# Substitutions in an antibody Fv against a DUF5133 protein

The target is a DUF5133 domain-containing protein from Actinomycetes, possibly a single domain of it: MLVPDPKVVRTLLTRYASLRIAQAEREKPQTAGELADVSRALCATMGASSVEEAIVKADALLTASRRAAGGDGDLSLAV

The starting binder is an antibody Fv: VH: QVQLVQSGAEVKKPGASVKVSCKAFGYTFTSHDIHWVRQAPGQGLEWVGWIVIKYDVANYAQKFQGRVTMTRDTSISTAYMELSRLRSDDTAVYYCARQSNSGDDLDIWGQGTMVTVSS VL: DIQMTQSPSSVSASVGDRVTIACRASESVSSKLNWYQQRPGKAPQLLIYAASNLQSGVPSRFSGSGSGTDFTLTINSLQPEDFATYYCQQSKKKPWTFGGGTKLEIK

Modelled complex:
């Protein structure tokens, strides 16, 4: 399985977090629908069977990406 | 009328690539994921992968990883599957199928596209 | 990957008969089990979803049951149009996997 692009993973996770905050502030059907959509996208990206599993994998990937960038591994992430 | 209409049959030589299209009618294309399933002649069904149409993000069965790409063009409500470095055991009917909105089932199927790989 | 085993691989029966098709998963799929009917030369069609729910437009002579690892499709009072191959499919875990199929032949 190819490693997902950290930029894509970060975009999806940020979208997920924003929608979770919006849903917690006021429950709306359209927000619930958008949350379900991004959840499926996270699952597809991380090769996970649940959004909970996908978030764990996404966080681990982004943590490893930060260590590589801080460890002089990926200059595109340091910019 | 909800339906998926696929591109026509293809005959390819080993090593070539094929791109099958799947056009959606009668529903909001971005509201449903698309799966691809193949069936070799006289054989059963095999899941190839899926694409989350709204986000253009796909995931593939491990045996196709590196050889398959699933994409879509929302302006014409069309999904695509491209399979590269074809070999004779890729000969099959390739189906696109829509995932139901809130379920984990494939409720609408395209008519299938026969891809024949022969030397 | 979750392996799905169908039995029998084929069955020959008469109009009016009751036919039972079994599907077993290699690990629990809870109720995430679908059944498809594929008539010769046609695409599969969804018959039953989530183990026991009939898809819209499917005749009531079809029923599904089971949970966990063991599932059954039952066709009561078999009709000529039921000549087809039937596939179970688990949707608990990717990759989604299908049973090997059961070919139903009508005498």
């Amino acid at each position: 399985m190819l490693v997902p692009d950290p930029k894509v993973v970060r975009t999806l996770l940020t979208r997920y977090a924003s929608l979770r905050i919006a849903q917690a502030e006021r429950e709306k059907p359209q927000t619930a629908g958008e949350l379900a959509d991004v959840s499926r996208a996270l699952c597809a990206t991380m090769g996970a069977s649940s959004v909970e599993e996908a978030i764990v994998k996404a966080d681990a990937l982004l943590t490893a990406s930060r260590r590589a960038a801080g460890g002089d591994g990926d200059l595109s992430l340091a910019v | 009328q909800v339906q998926l209409v696929q591109s026509g049959a293809e005959v390819k030589k080993p090593g070539a690539s094929v791109k099958v299209s799947c056009k959606a009618f009668g529903y909001t294309f971005t509201s449903h994921d698309i799966h691809w399933v193949r069936q070799a002649p006289g054989q059963g069904l095999e899941w190839v992968g899926w694409i989350v149409i709204k986000y253009d993000v796909a995931n593939y069965a491990q045996k196709f990883q590196g050889r398959v790409t699933m994409t879509r063009d929302t302006s014409i409500s069309t999904a695509y599957m491209e399979l590269s470095r074809l070999r004779s055991d890729d000969t099959a009917v390739y189906y696109c199928a829509r995932q139901s909105n809130s379920g984990d089932d494939l409720d609408i199927w395209g008519q299938g596209t026969m891809v024949t790989v022969s030397s | 990957d979750i392996q799905m085993t169908q039995s029998p691989s084929s069955v020959s029966a008469s109009v009016g008969d009751r036919v039972t098709i079994a599907c077993r998963a290699s690990e629990s799929v809870s109720s995430k089990l679908n059944w498809y009917q594929q008539r010769p030369g046609k695409a599969p069609q969804l018959l039953i979803y989530a183990a026991s729910n009939l898809q819209s437009g499917v005749p009531s002579r079809f029923s599904g049951s089971g949970s966990g690892t063991d599932f059954t499709l039952t066709i009561n009072s078999l009709q000529p149009e039921d000549f087809a191959t039937y596939y179970c499919q688990q949707s608990k875990k990717k990759p989604w996997t299908f049973g090997g199929g059961t070919k139903l032949e009508i005498k």

Numbering runs sequentially along each chain, and binder residues are marked VH or VL. All structures and binding outcomes are computed, not measured.

The site is largely helical. VH Asp33 and Lys54 form salt bridges with target Arg40 and Asp37, respectively. CDR-H2 supplies most of the packing, against target Leu12, Asp37, Val38, Arg40, Ala41 and Ala44. Each step alters the best design so far, called the template.

## VH Val52Tyr

Would the Fv bind better or worse after Val52Tyr? Far worse, the prediction says. VH Val52 sits against target Arg40 and Ala41, where a tyrosine ring may not fit. The variant has no reliable pose.

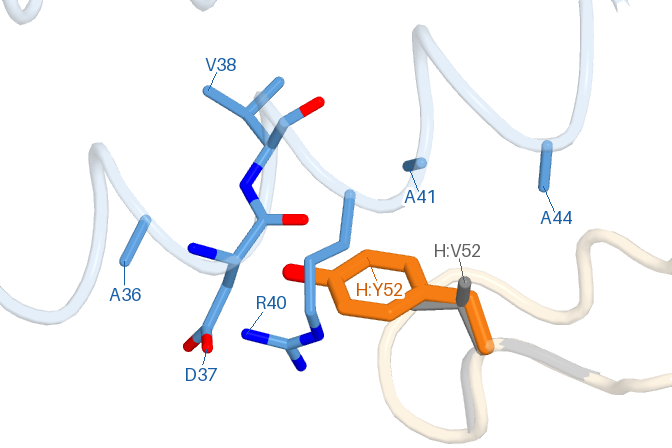
VH Val52Tyr is overlaid on the template's pose near target Arg40 and Ala41, with the old side chain gray, the new orange and target residues blue. Each close-up shows one of several predicted models, with close polar atoms joined by dashes; only those that persist from model to model count as bonds in the text.

## VL Lys94Phe

Could Lys94Phe give a tighter hold? Yes, a tighter hold is predicted, and this becomes the template. VL Lys94 only grazes target Ser49, whereas phenylalanine rests against that loop residue and makes a backbone hydrogen bond to it. VL Lys93 also settles against Ser49, and VH Tyr55 gains packing and a hydrogen bond with target Arg15, suggesting that the whole Fv seats better.

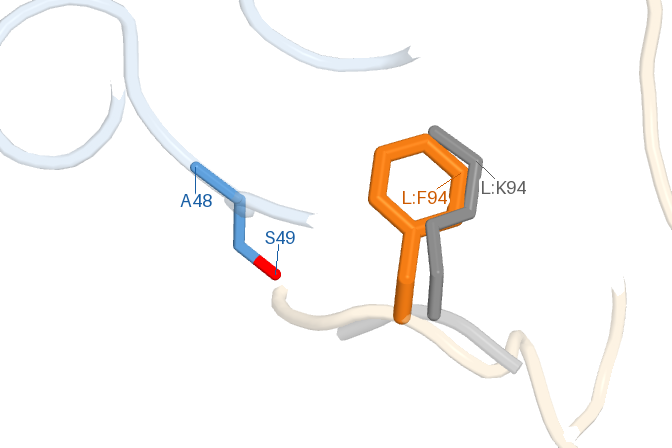
VL Lys94Phe appears beside target Ala48 and Ser49.

## VH Trp50Thr and Val57Leu, VL Lys92Ser and Lys93Asn

What word describes this set's predicted effect on binding? Decline, and a steep one. In the template, VH Trp50 covers target Arg40 and Ala44, VH Val57 meets target Ala41, and both VL lysines lie by target Ser49. Losing the broad indole may hurt, but no dependable pose emerges to show it.

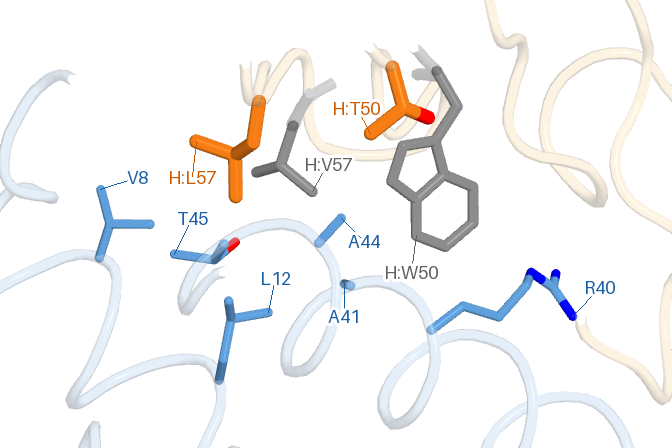
VH Val57Leu and Trp50Thr appear with target Arg40, Ala41 and Ala44.

## VH Val57Ile and Asn59Phe

Does this pair improve recognition? No, predicted recognition worsens greatly, and the pose is uncertain. VH Val57 touches target Ala41, while VH Asn59 hydrogen-bonds to the backbone of target Ala44. Both substitutions add bulk, and phenylalanine's side chain cannot make that bond.

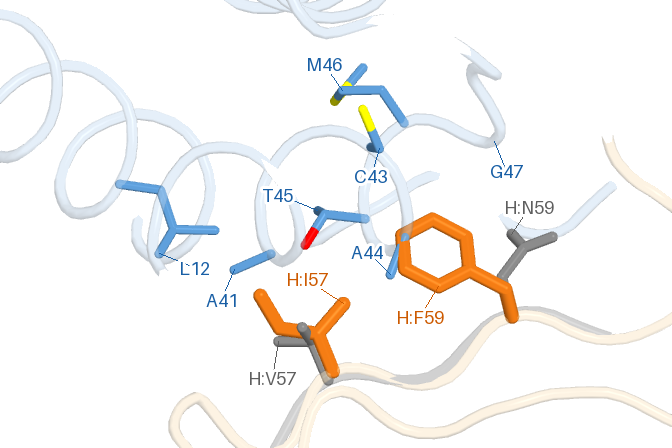
VH Asn59Phe and Val57Ile are overlaid on the template's pose near target Ala41 and Ala44.

## VH Tyr55Lys

Would binding be better or worse after Tyr55Lys? Much worse, as modelled, with no trustworthy pose. VH Tyr55 lies against target Leu12, Arg15, Asp37, Val38 and Ala41. Lysine probably covers this patch poorly and brings a like charge toward Arg15.

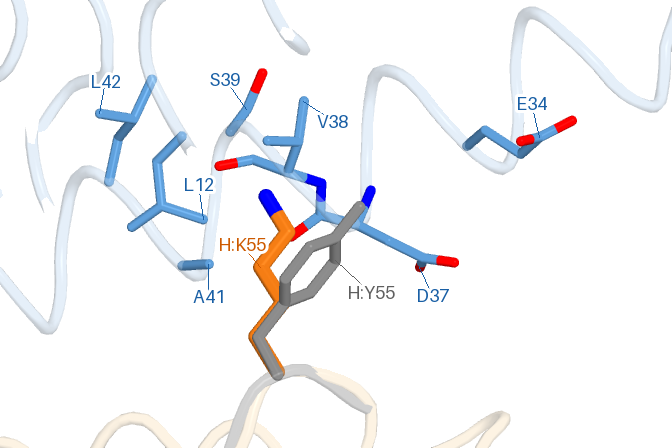
VH Tyr55Lys is overlaid on the template's pose near target Leu12, Asp37 and Val38.

## VH Trp50Val, Val52Leu and Tyr55Trp, VL Phe94Asn

Could these substitutions tighten the hold? No, a far looser hold is expected. They alter the packing around target Arg40 and Ala41 and remove the ring at target Ser49. The variant cannot be placed reliably, and no single substitution can be blamed.

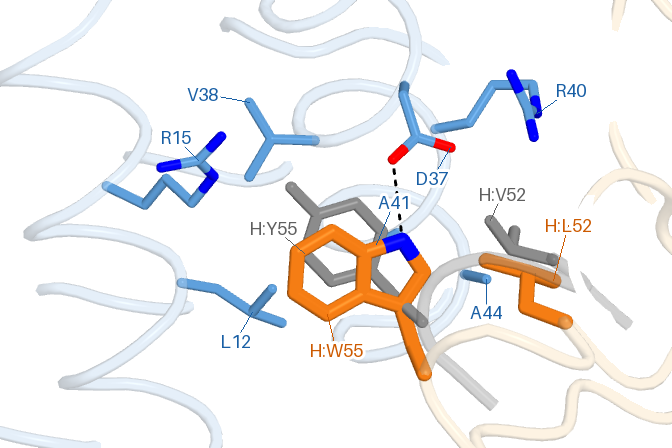
VH Tyr55Trp and Val52Leu appear with target Leu12, Arg15, Arg40 and Ala41.

## VH Val52Ala and Asn59Pro

What does this pair do to predicted binding? Decline, by a wide margin. Alanine offers target Arg40 and Ala41 less surface, and proline cannot donate asparagine's hydrogen bond to target Ala44. Either could matter, as the pose is unresolved.

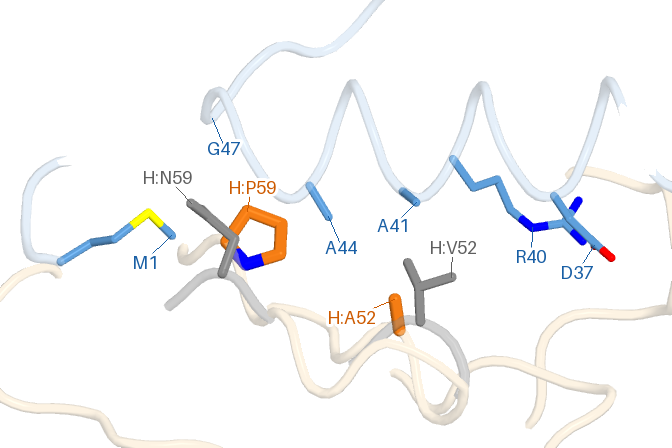
VH Asn59Pro and Val52Ala appear with target Arg40, Ala41 and Ala44.

## VH Lys54Tyr, Tyr55Thr, Ala58Phe and Asn59Ser

Does this set confer improved recognition? No, computed recognition falls sharply, leaving no convincing pose. The set removes the charge paired with target Asp37 and the ring against target Leu12. Beside target Ala44, it enlarges the lightly touching VH Ala58 and shortens the hydrogen-bonding VH Asn59.

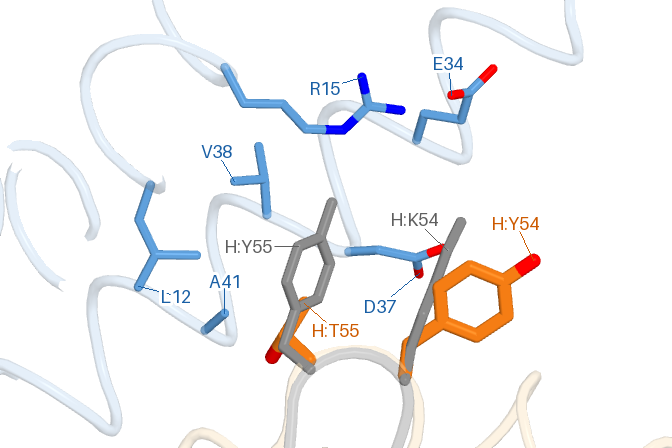
VH Tyr55Thr and Lys54Tyr are overlaid on the template's pose near target Leu12, Arg15 and Asp37.

## VH Tyr55Asp

Would the Fv bind better or worse after Tyr55Asp? Far worse, by prediction, with no settled pose. Aspartate could in principle pair with target Arg15, but it gives up the ring's packing and may repel target Asp37. Since both charges fare badly here, aromatic surface seems important.

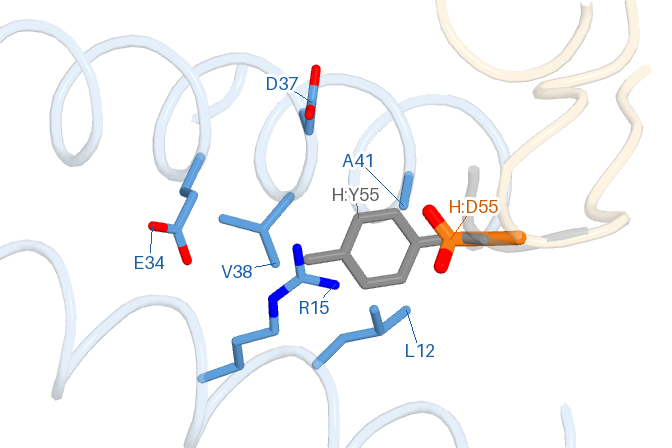
VH Tyr55Asp appears with target Leu12, Arg15 and Asp37.

## VH Trp50Asp

Could Trp50Asp strengthen the hold? No, the modelled hold is much looser, and the pose is doubtful. VH Trp50 lies across target Arg40 and Ala44. An acid near the arginine apparently cannot replace that broad contact.

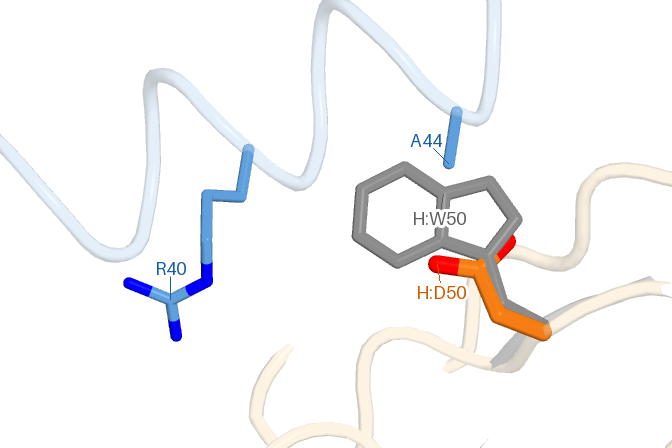
VH Trp50Asp is overlaid on the template's pose near target Arg40 and Ala44.

## VH Asp56Asn, VL Phe94Arg

Which word sums up this pair's expected effect on binding? Decline. VH residue 56 makes no stable target contact in either form. VL Arg94 loses phenylalanine's packing and hydrogen bond at target Ser49, and VL Lys93 lets go too, so the loss probably lies at this loop.

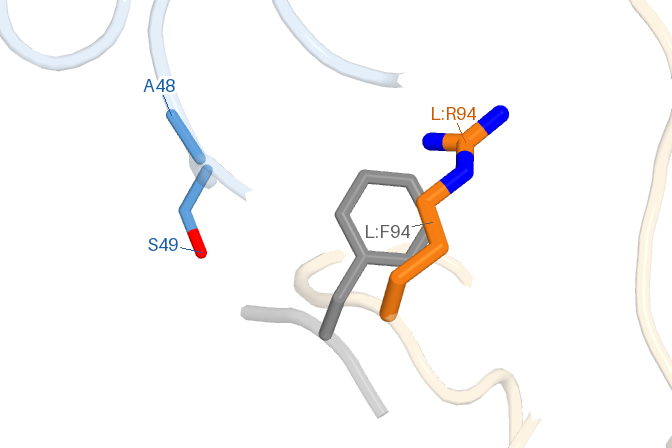
VL Phe94Arg appears beside target Ala48 and Ser49.

## VH Tyr55Trp, VL Lys92Leu

Does this pair improve recognition? No, predicted recognition worsens. VH Trp55 covers the same target residues as tyrosine but lacks the hydrogen bond to target Arg15. That is the likelier cost, since VL residue 92 merely brushes target Ser49 either way.

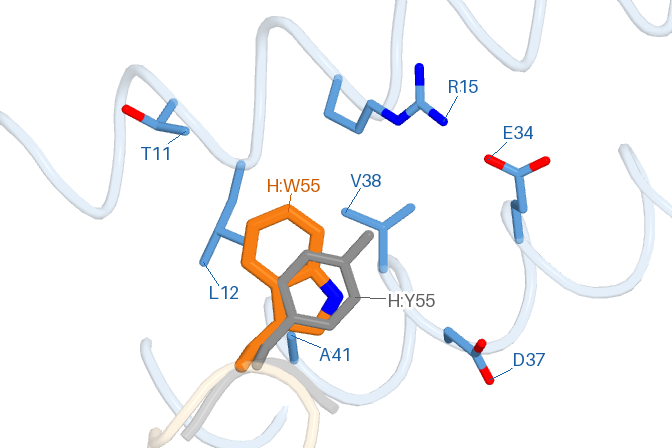
VH Tyr55Trp appears with target Leu12, Arg15 and Val38.

## VH Asp56Asn and Gln99Met

Would the Fv bind better or worse with this pair? Better, as computed, and both enter the template. VH Gln99 scarcely reaches target Arg40, while methionine lies against it, plausibly because a flexible nonpolar chain suits arginine's long side chain. VH Asn56 makes no lasting contact, though its share is not isolated.

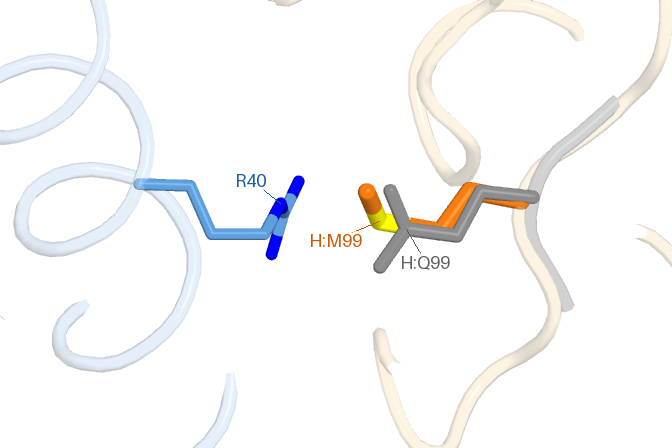
VH Gln99Met appears beside target Arg40.

## VH Ser100Asn, Ser102Asp and Asp104Trp, VL Lys93Tyr

Could this set give a tighter hold? Yes, the predicted hold tightens, and all four join the template. VH Trp104 reaches target Arg40, which aspartate did not, and the unchanged VH Asn101 now meets it too. VH residues 100 and 102 still make no stable contact, and VL Tyr93 touches target Ser49 as lysine did. Fuller enclosure of Arg40 may explain the gain.

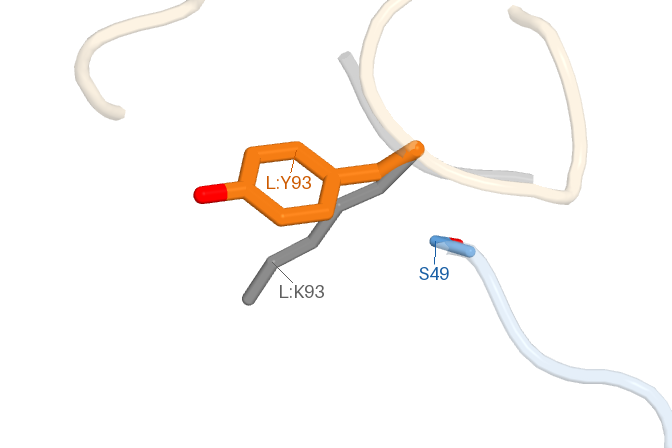
VL Lys93Tyr appears beside target Ser49.

## VH Met99Gln and Gly103Tyr, VL Asn53Ser and Phe94Arg

What is the modelled binding consequence? Decline, and a large one. VL Arg94 keeps the backbone hydrogen bond to target Ser49 but loses the packing. VH residue 99 now only skims target Arg40 in either form, and VH 103 and VL 53 make no steady contact before or after. These contacts hardly explain so large a drop.

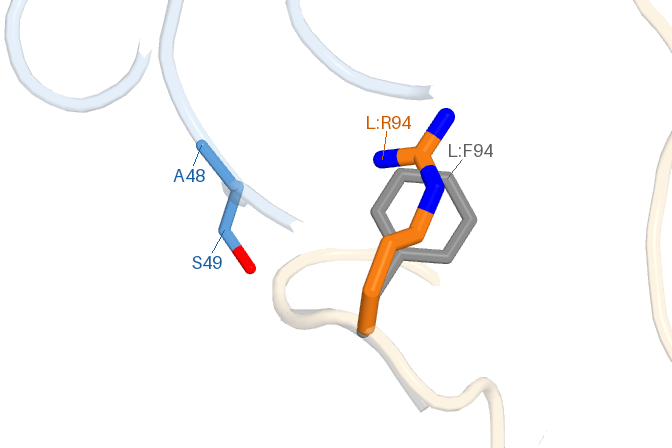
VL Phe94Arg is shown with target Ala48 and Ser49.

## VH Val52His

Does Val52His confer improved recognition? No, computed recognition worsens. VH His52 keeps valine's packing and adds hydrogen bonds to target Asp37 and Arg40. However, VH Lys54 stops packing against Asp37, and VH Asp33 comes close to that like charge. These disturbances seem to outweigh the new bonds.

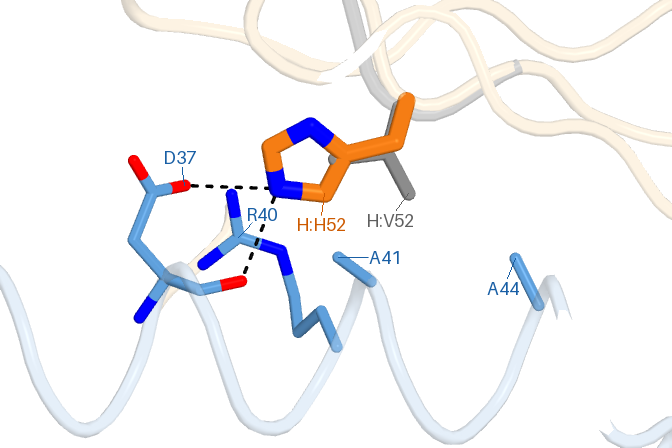
VH Val52His appears with target Asp37, Arg40 and Ala41.

## VH Tyr55Phe and Met99Glu

Would binding be better or worse after this pair? Far worse is the prediction, with no reliable pose. Phenylalanine lacks tyrosine's hydroxyl, the likely partner of target Arg15. Glutamate adds charge where methionine grazes target Arg40, already paired with VH Asp33. The two effects cannot be separated.

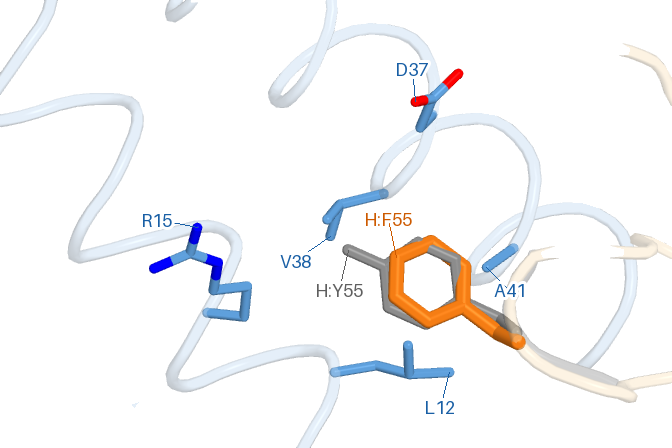
VH Tyr55Phe appears with target Leu12, Arg15 and Val38.

## VH Ile53Pro, VL Tyr93Lys

Could this pair tighten the hold? No, the expected hold stays similar, and the template stands. VH residue 53 has no stable target contact either way, and VL Lys93 rests against target Ser49 as tyrosine does, suggesting that both positions are tolerant.

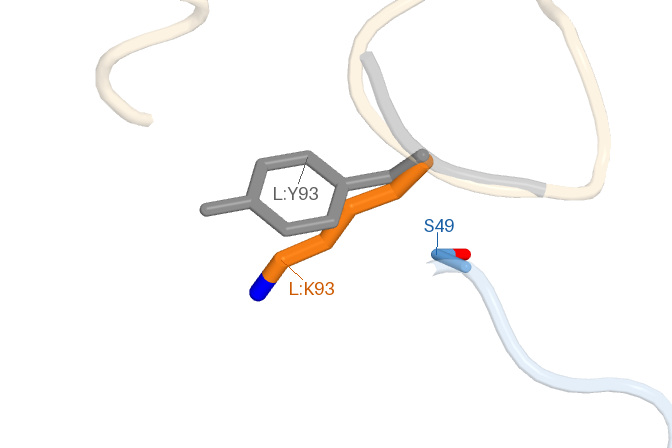
VL Tyr93Lys appears beside target Ser49.

## The resulting design

The best design carries VH Asp56Asn, Gln99Met, Ser100Asn, Ser102Asp and Asp104Trp with VL Lys93Tyr and Lys94Phe. It is predicted to bind far better than the start, with a confidently modelled interface.

Its sequence is: VH: QVQLVQSGAEVKKPGASVKVSCKAFGYTFTSHDIHWVRQAPGQGLEWVGWIVIKYNVANYAQKFQGRVTMTRDTSISTAYMELSRLRSDDTAVYYCARMNNDGWDLDIWGQGTMVTVSS VL: DIQMTQSPSSVSASVGDRVTIACRASESVSSKLNWYQQRPGKAPQLLIYAASNLQSGVPSRFSGSGSGTDFTLTINSLQPEDFATYYCQQSKYFPWTFGGGTKLEIK

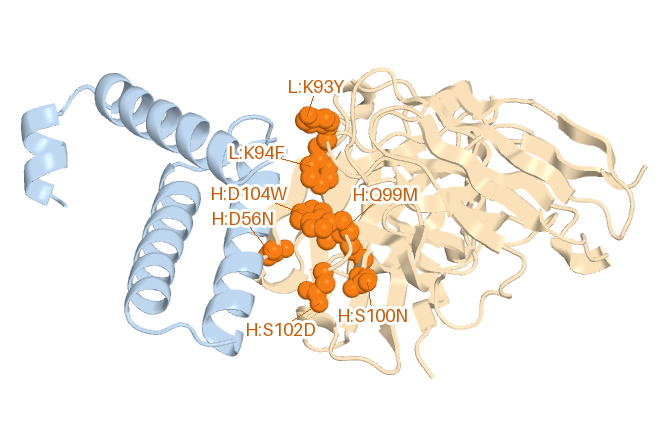
The final complex shows the target in pale blue, the binder in pale orange and side chains that differ from the start as orange spheres.

## What this target wants

On the helical face, the predictions favor keeping the CDR-H2 contacts: a broad tryptophan at VH 50, a compact valine at VH 52, and a tyrosine at VH 55 that both packs and hydrogen-bonds to target Arg15. They also favor retaining VH Lys54 for target Asp37, VH Val57 for target Ala41 and VH Asn59 for the backbone of target Ala44, though these change only in groups.

Target Arg40 appears best served by the VH Asp33 salt bridge plus CDR-H3 packing, as from VH Asn101 and Trp104. At target Ser49, the predictions favor phenylalanine at VL 94, while VL 93 seems to accept lysine or tyrosine. They disfavor rings at VH 52 and charged replacements for the aromatics at VH 50, VH 55 and probably VL 94.